The surface in question belongs to a stress-response A/B barrel domain-containing protein from Aspergillus. It consists of a largely helical stretch and parts of two strands, and it mixes charged side chains with nonpolar ones. The binder is a helical miniprotein of 83 residues. All structures here are computed, so every effect on binding is a prediction and not a measurement.

Target: MTVVRIETWDFKADVPTASIKEMCDRYLALKKELPFILSFTGGLSWEMFEDSRQRVVFVIEFENQDDLNRYIDDPTHVALEMNMGSDAVTEGVRNNQYTNGFWG

Starting binder: MIDPRELFDGSTGSFVAAVQALLDAFPEKAAELRRDPDNEVIRQQIRRFARLESRGPNALTPAQRASALVVLQAVVEFLEAPD

The predicted pose of the binder on its target:
Amino acid sequence: MTVVRIETWDFKADVPTASIKEMCDRYLALKKELPFILSFTGGLSWEMFEDSRQRVVFVIEFENQDDLNRYIDDPTHVALEMNMGSDAVTEGVRNNQYTNGFWG
Amino acid sequence: MIDPRELFDGSTGSFVAAVQALLDAFPEKAAELRRDPDNEVIRQQIRRFARLESRGPNALTPAQRASALVVLQAVVEFLEAPD
């Protein structure tokens, strides 16, 4: 069974959508650099926030937990997440992982 | 401009010692790094690699050392940035 990681990134209201797109395009490009990643998709959430933050959600799939750990420890990934983090709303940065197919 | 590879590279040096040396050199920016919510991702990465290093001699894998250097570079960029 595969492993799925969902990353939620809330960006501050004053961050231009074009800057968010540029950061997200770099993040999605990790799939090309890290060929063990099975799937790496993402998009701007349709959710509307009172403080006008913009939420991006990434869905990343790995064959197993070892590959998830390789992604987490990858220096290109670490650099990109720190860059995104400087524009993020702190409480809106969330990561969740689960084994795909747990429910049958 | 500080080169963190003089304190820590892919094979030598301590991540914790390098971070401490950098923070000691920039006490006002270091206080900002500790307090400001905008720096939480960098702080989380500092804590993560410090914890990994504390597990013993040669605890960081080569990939983890490369990532720790990326974190140190981000710390240098923050500390040297203008207010």

Every mutation is in the binder, and each mutant is compared with the parent, the best design up to that point. The starting binder cannot be placed on the target with confidence, so its contacts are unknown.

## Mutant 1

What happens when Gln45Ser and Arg48Asn shorten two polar side chains in helix 3?

Prediction: The mutant is inferior by the score. Its placement remains uncertain, so contacts offer no explanation.

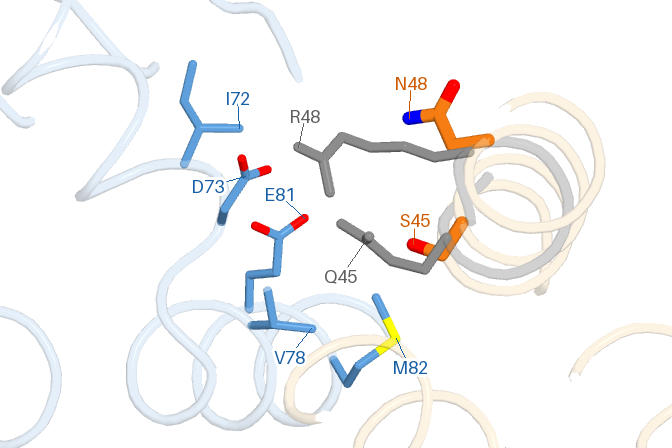
Gln45Ser and Arg48Asn near target Asp73, Glu81 and Met82, with old side chains gray, new ones orange and target residues blue. Dashes in these pictures mark polar contacts in a single prediction; a bond that most other predictions lack is treated as absent in the text.

## Mutant 2

How does the binder take Arg48Tyr in helix 3, together with Gln64Lys and Val70Tyr in helix 4?

Prediction: The combination is computed to be unfavorable. Despite two new aromatic rings, no dependable pose emerges.

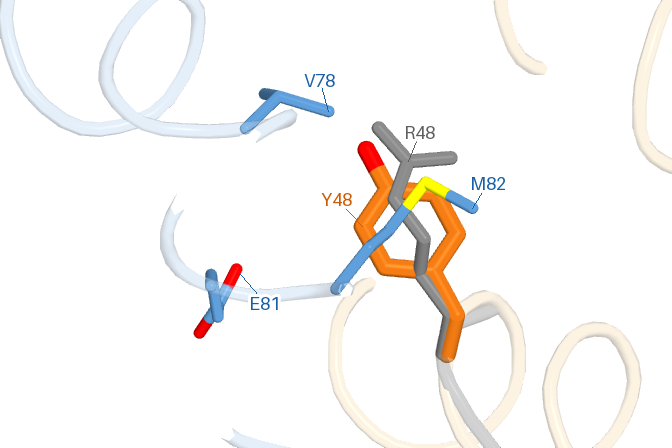
Arg48Tyr near target Val78, Glu81 and Met82, with the old binder laid onto the new pose.

## Mutant 3

Pro37Ala makes a loop less constrained, and Gln64Phe puts a ring on helix 4. What follows?

Prediction: The pair is predicted to be harmful. Where the binder sits is still unresolved, and so is the cause.

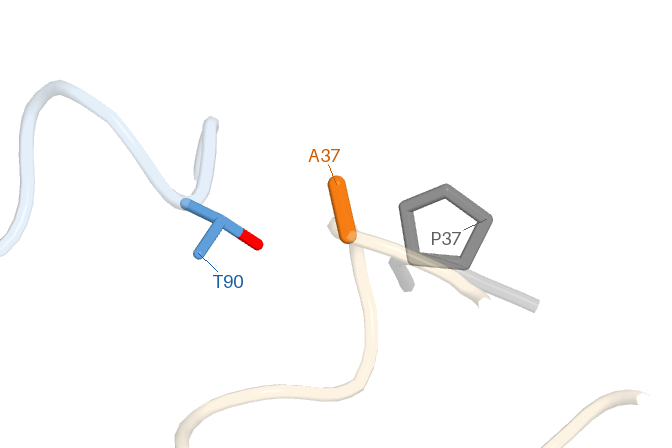
Pro37Ala near target Thr90.

## Mutant 4

What does extra nonpolar bulk on helix 4, from Ala63Ile and Val70Phe, do?

Prediction: It is expected to reduce affinity, and the model again settles on no clear arrangement.

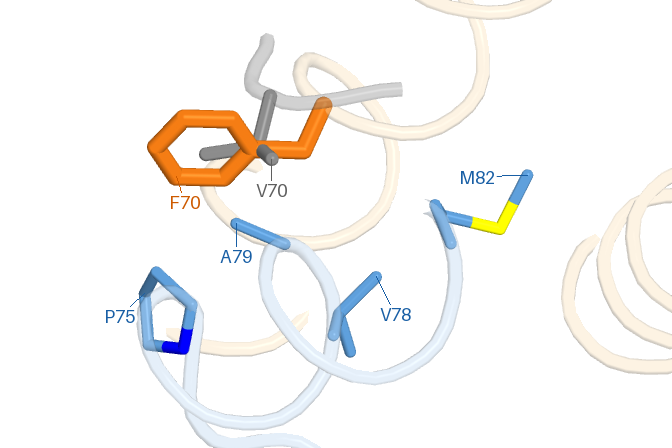
Val70Phe near target Pro75, Val78, Ala79 and Met82.

## Mutant 5

And what of Gln64Leu with Ala74Val, two aliphatic replacements on the same helix?

Prediction: By the score, this mutant is inferior. It too lacks a reliable pose, and the starting binder remains the parent.

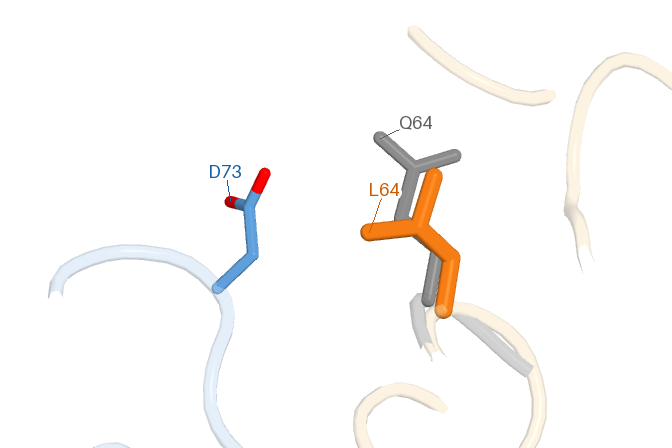
Gln64Leu near target Asp73.

## Mutant 6

Gln44Arg and Gln45Lys place two positive charges side by side on helix 3. How does the target respond?

Prediction: The mutant is far superior by the score and becomes the parent. A confident pose appears. Arg44 hydrogen-bonds to the backbone of target Val93, while Lys45 forms a salt bridge with target Glu81 and rests against Val78, Glu81 and Met82. Lysine probably suits this spot because its nonpolar stem ends in a charge, although the two mutations share the credit.

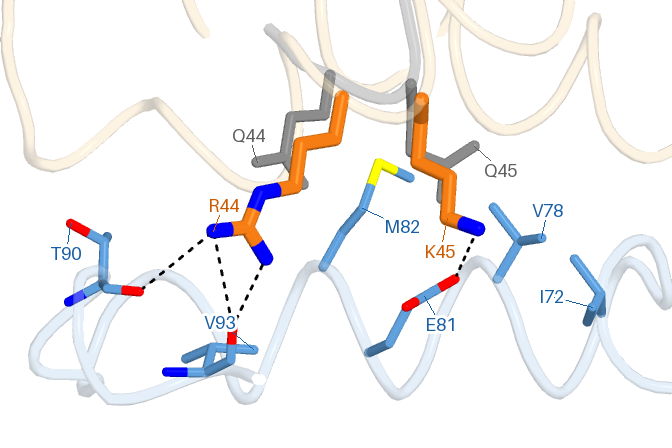
Gln44Arg and Gln45Lys with target Val78, Glu81, Met82 and Val93.

## Mutant 7

On helix 4, Ala63 only grazes target Asp73 and Pro75, while Ser67 hydrogen-bonds to the Asp73 backbone and lies against Pro75. What do Ala63Gln and Ser67Ala bring?

Prediction: They are expected to enhance affinity, and both carry forward. Gln63 hydrogen-bonds to the backbone of target Arg70 and packs against Asp73. Ala67 gives up the serine's bond but stays on Pro75, and binder Val41 now meets target Trp9. Glutamine's reach and alanine's preference for helices may both contribute.

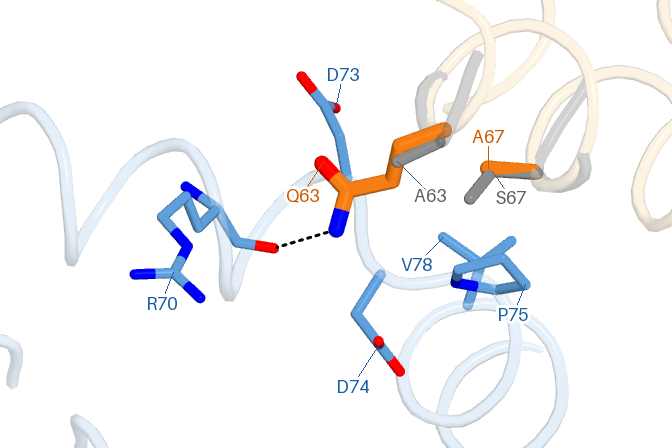
Ala63Gln and Ser67Ala with target Arg70, Asp73 and Pro75.

## Mutant 8

Binder Arg48 leans on target Ile72 and forms a salt bridge with Asp73, and Gln63 bonds to the target's Arg70 backbone. What comes of Arg48Tyr and Gln63Ser?

Prediction: The pair is computed to be strongly unfavorable, and the pose becomes uncertain. Tyrosine has no charge to offer Asp73 and serine is short, so two polar links are probably lost together.

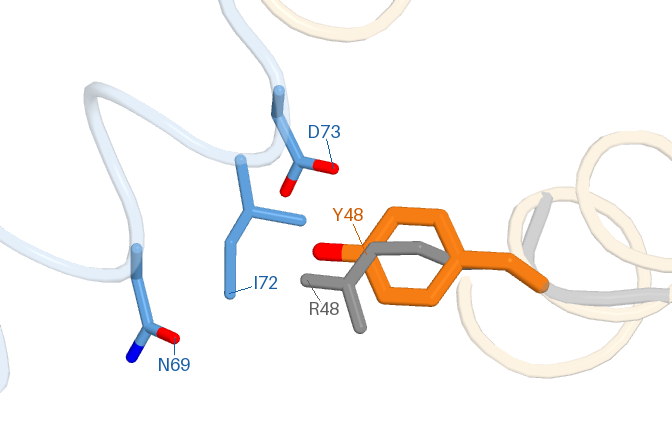
Arg48Tyr, laid onto the parent's pose, with target Asn69, Ile72 and Asp73.

## Mutant 9

Binder Pro37, in a loop, just brushes target Thr90, and Ala67 sits against target Pro75. What is the effect of Pro37Asn and Ala67Phe?

Prediction: A large drop in affinity is expected, with no trustworthy pose remaining. A ring at position 67 may crowd the target, though the altered loop could also matter.

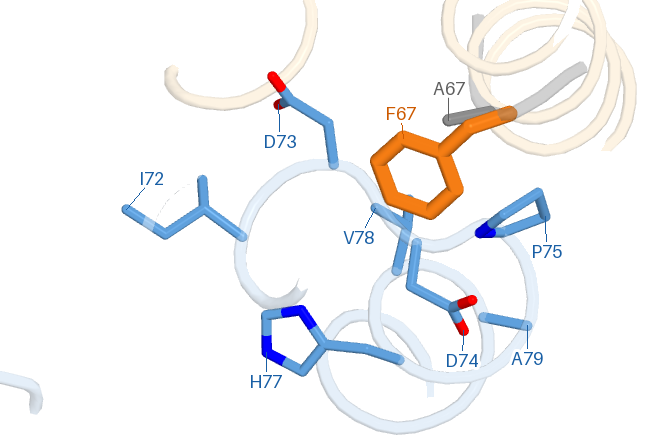
Ala67Phe, laid onto the parent's pose, with target Asp73, Pro75 and Val78.

## Mutant 10

With Gln63 bonded to the target's Arg70 backbone and Ala67 on its Pro75, how do Gln63Arg and Ala67Thr fare?

Prediction: They are predicted to be very harmful. Thr67 hydrogen-bonds to the backbone of target Asp73 and touches Asp73, Pro75 and Val78, but Arg63 finds no lasting partner. The threonine's added contacts evidently do not rescue the pair.

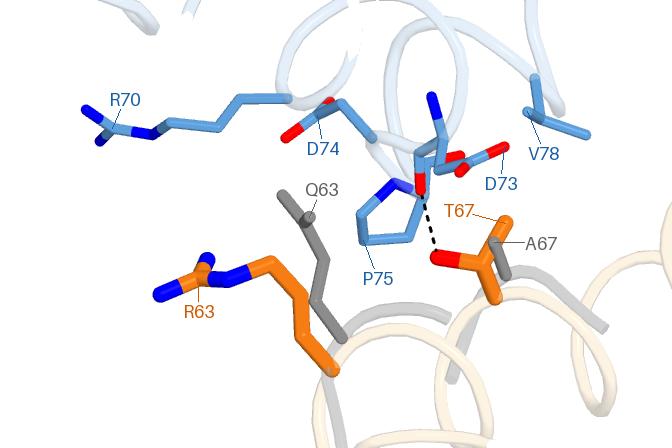
Gln63Arg and Ala67Thr with target Arg70, Asp73, Pro75 and Val78.

## Mutant 11

Binder Arg48 contacts target Ile72 and Asp73, and binder Ala74, in helix 4, touches target Met82. What do Arg48Lys and Ala74Trp do?

Prediction: The mutant is far inferior by the score. Lys48 keeps the salt bridge but leaves Ile72, and Trp74 covers target Met82 and Asn83. Binder Val70 gains target Val78, while binder Val41, Lys45 and Phe49 lose their packing on Trp9, Val78 and Asp73, respectively. The bulky tryptophan may be displacing helix 3.

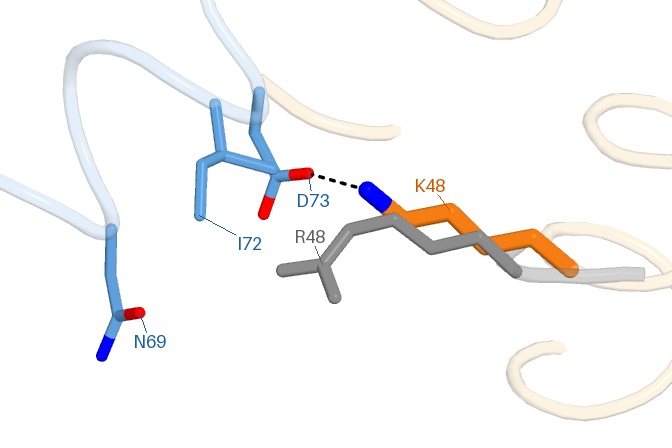
Arg48Lys with target Asn69, Ile72 and Asp73.

## Mutant 12

Binder Lys45 pairs with target Glu81 beside Val78 and Met82, and Gln63 bonds to the target's Arg70 backbone. Where do Lys45Leu and Gln63Arg lead?

Prediction: They are expected to reduce affinity sharply. Leu45 keeps the packing but cannot form the salt bridge, and Arg63 trades the glutamine's contacts for a salt bridge with target Asp74. Charge at position 45 probably matters, but its role is not isolated.

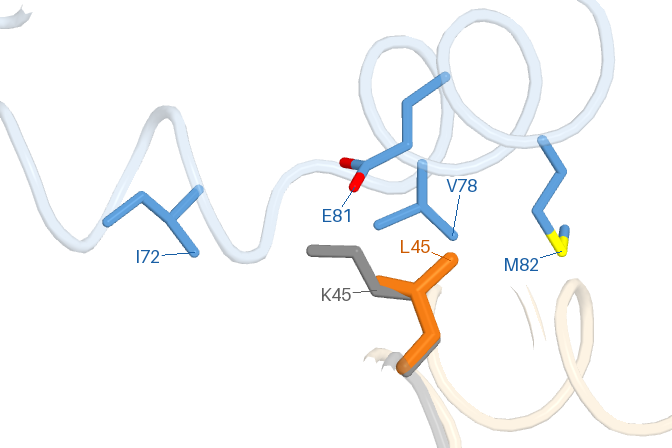
Lys45Leu with target Val78, Glu81 and Met82.

## Mutant 13

Binder Phe49, in helix 3, and Gln63 both lie against target Asp73. What if Phe49Arg and Gln63Arg put positive charges there?

Prediction: The result is computed to be highly unfavorable, and the binder loses its defined position. Opposite charge alone seems insufficient. All three mutants with Arg63 fare badly, which casts suspicion on it, though each carries a second mutation.

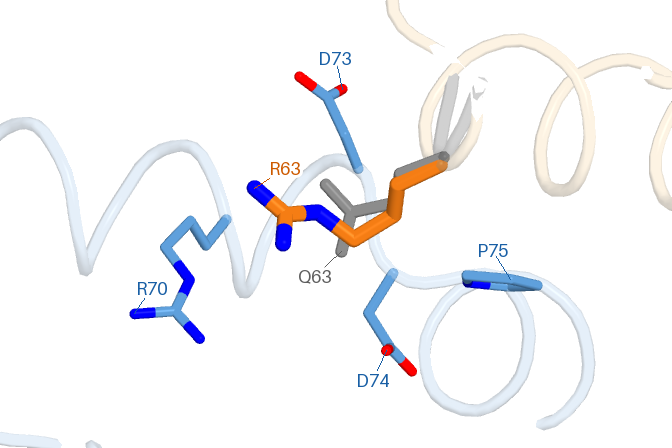
Gln63Arg with target Arg70, Asp73, Asp74 and Pro75.

## Mutant 14

Binder Arg44 and Gln63 bond to the target backbone at Val93 and Arg70, and Phe49 rests on target Asp73. How do Arg44Val, Phe49Tyr and Gln63Asp add up?

Prediction: Together they are predicted to be harmful. Tyr49 adds a hydrogen bond to Asp73, but Val44 makes no stable contact and Asp63 only skims target Asp73 and Pro75. Helix 4 gains packing while helix 3 loses some. The missing backbone bonds, and an acid placed near the target's acids, may outweigh the new bond.

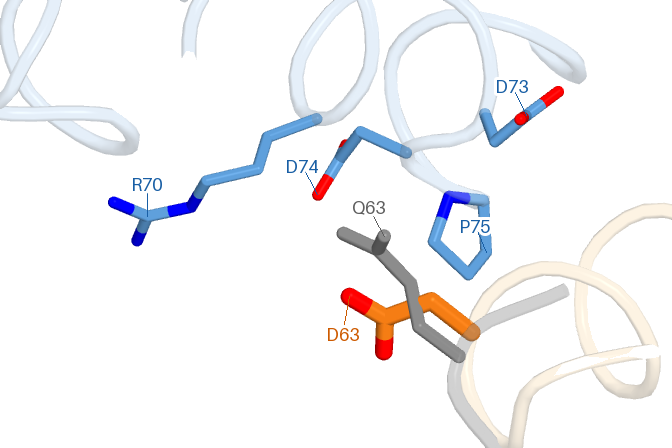
Gln63Asp with target Arg70, Asp73, Asp74 and Pro75.

## Mutant 15

Binder Val70 touches target Ala79, and Gln63 holds its bond to the target's Arg70 backbone. What changes with Gln63Ser and Val70Ile?

Prediction: The pair is predicted to be harmless, scoring about level with the parent, which stays. Ser63 loses the bond, while Ile70 spreads over target Pro75, Val78 and Ala79. Helix 3 again sheds some packing. Gains may offset losses, so the Gln63 bond appears not to be indispensable.

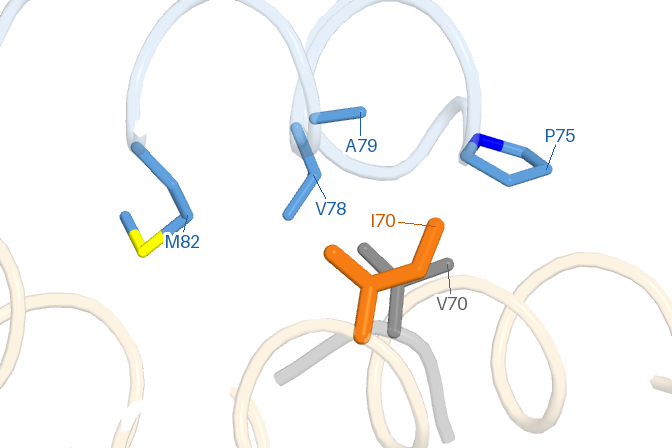
Val70Ile with target Pro75, Val78, Ala79 and Met82.

## Mutant 16

Binder Val41, in helix 3, contacts target Trp9, Glu81, Met82 and Gly85. On helix 4, Ala66 hardly reaches target Pro75, and Phe78 has no steady partner. What do Val41Phe, Ala66Leu and Phe78Glu yield?

Prediction: The trio is computed to be favorable and defines the new parent. Phe41 keeps the valine's neighbors and adds target Thr90, through packing and a backbone hydrogen bond. Leu66 settles on Pro75, and Glu78 stays out of contact. Nearby packing shifts, with binder Ala67 moving from Pro75 to target Val78 and Arg48 leaving Ile72. Fuller coverage of two nonpolar patches is a plausible cause.

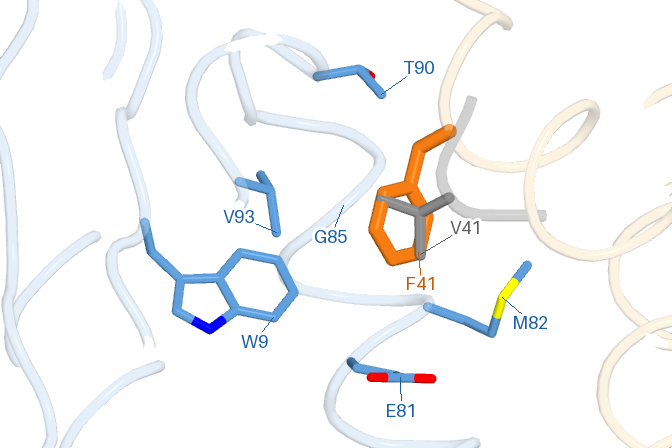
Val41Phe with target Trp9, Glu81, Met82, Gly85 and Thr90.

## Mutant 17

Binder Glu32, in helix 2, has no regular contact with the target, while Phe49 rests on target Asp73. What about Glu32Gln with Phe49Tyr?

Prediction: This mutant is superior by the score, and both mutations are kept. Tyr49 preserves the packing and hydrogen-bonds to Asp73, as in mutant 14, but here Arg44 and Gln63 remain. The hydroxyl probably helps, although Gln32, still without contacts, removes a negative charge and could also contribute.

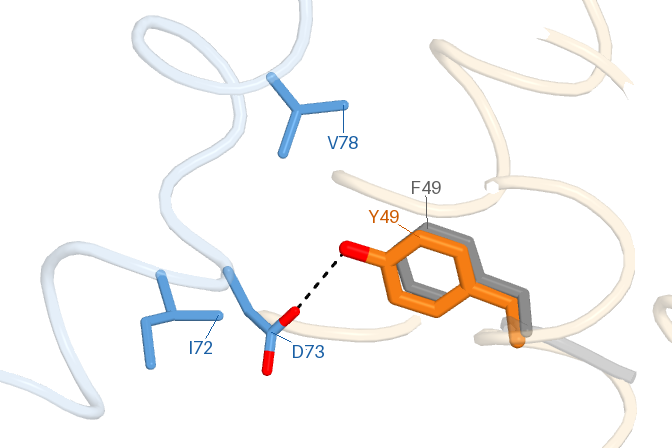
Phe49Tyr with target Ile72, Asp73 and Val78.

## Mutant 18

Binder Phe41 occupies the patch around target Trp9 and Met82, and Tyr49 bonds to target Asp73. What follows from Phe41Arg and Tyr49Met?

Prediction: The pair is predicted to be severely harmful, and confidence in the pose is lost. Arginine would bring charge into a largely nonpolar site, and methionine cannot replace the hydroxyl's bond. Either could be responsible.

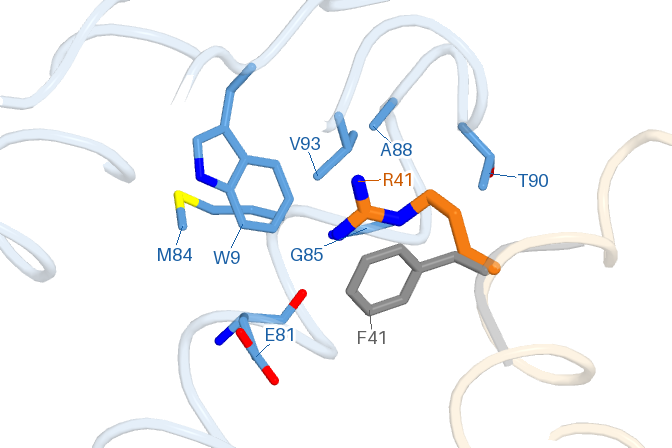
Phe41Arg, laid onto the parent's pose, with target Trp9, Glu81, Gly85 and Thr90.

## Mutant 19

Neither binder Ala25, in helix 1, nor Leu60, in a loop, touches the target consistently. What do Ala25Arg and Leu60Met do?

Prediction: They are expected to leave affinity about unchanged, and the parent stays. Neither new side chain engages the target, which likely explains the indifference.

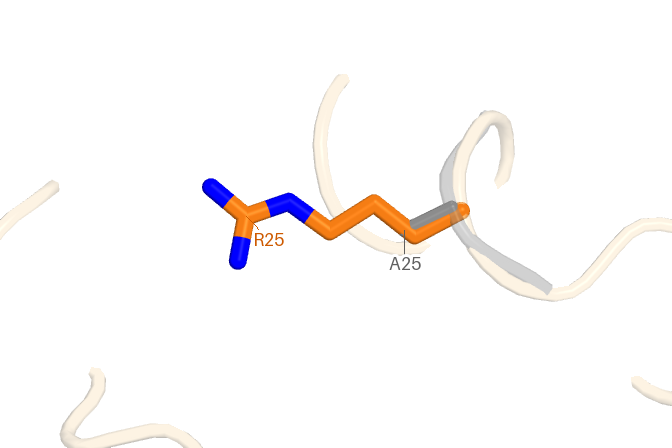
Ala25Arg, with no target residue close enough to be drawn.

## The design and its target

The best design is mutant 17, far superior to the start by the score and with a confidently modeled interface. It carries Glu32Gln, Val41Phe, Gln44Arg, Gln45Lys, Phe49Tyr, Ala63Gln, Ala66Leu, Ser67Ala and Phe78Glu.

Final binder: MIDPRELFDGSTGSFVAAVQALLDAFPEKAAQLRRDPDNEFIRRKIRRYARLESRGPNALTPQQRLAALVVLQAVVEELEAPD

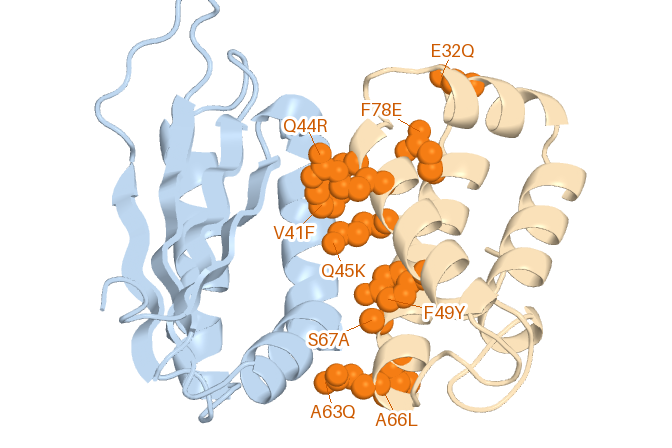
The final complex, with the target pale blue, the binder pale orange and side chains that differ from the start as orange spheres.

What does this target want? Since mutations were always combined, the answer for any one position is an inference. On binder helix 3, the predictions favor an aromatic ring at 41 against target Trp9 and Met82, arginine at 44 to reach the backbone of target Thr90 and Val93, and lysine at 45 to pair with target Glu81. Target Asp73 is a hub, served by a salt bridge from Arg48 and hydrogen bonds from Tyr49 and Gln64.

On helix 4, they favor neutral glutamine at 63 and a nonpolar face over target Pro75, Val78 and Ala79, with leucine at 66, a small residue at 67, and valine or perhaps isoleucine at 70. They argue against charge at 41 or 63, large rings at 67 or 74, and removing the positive side chains at 44, 45 and 48.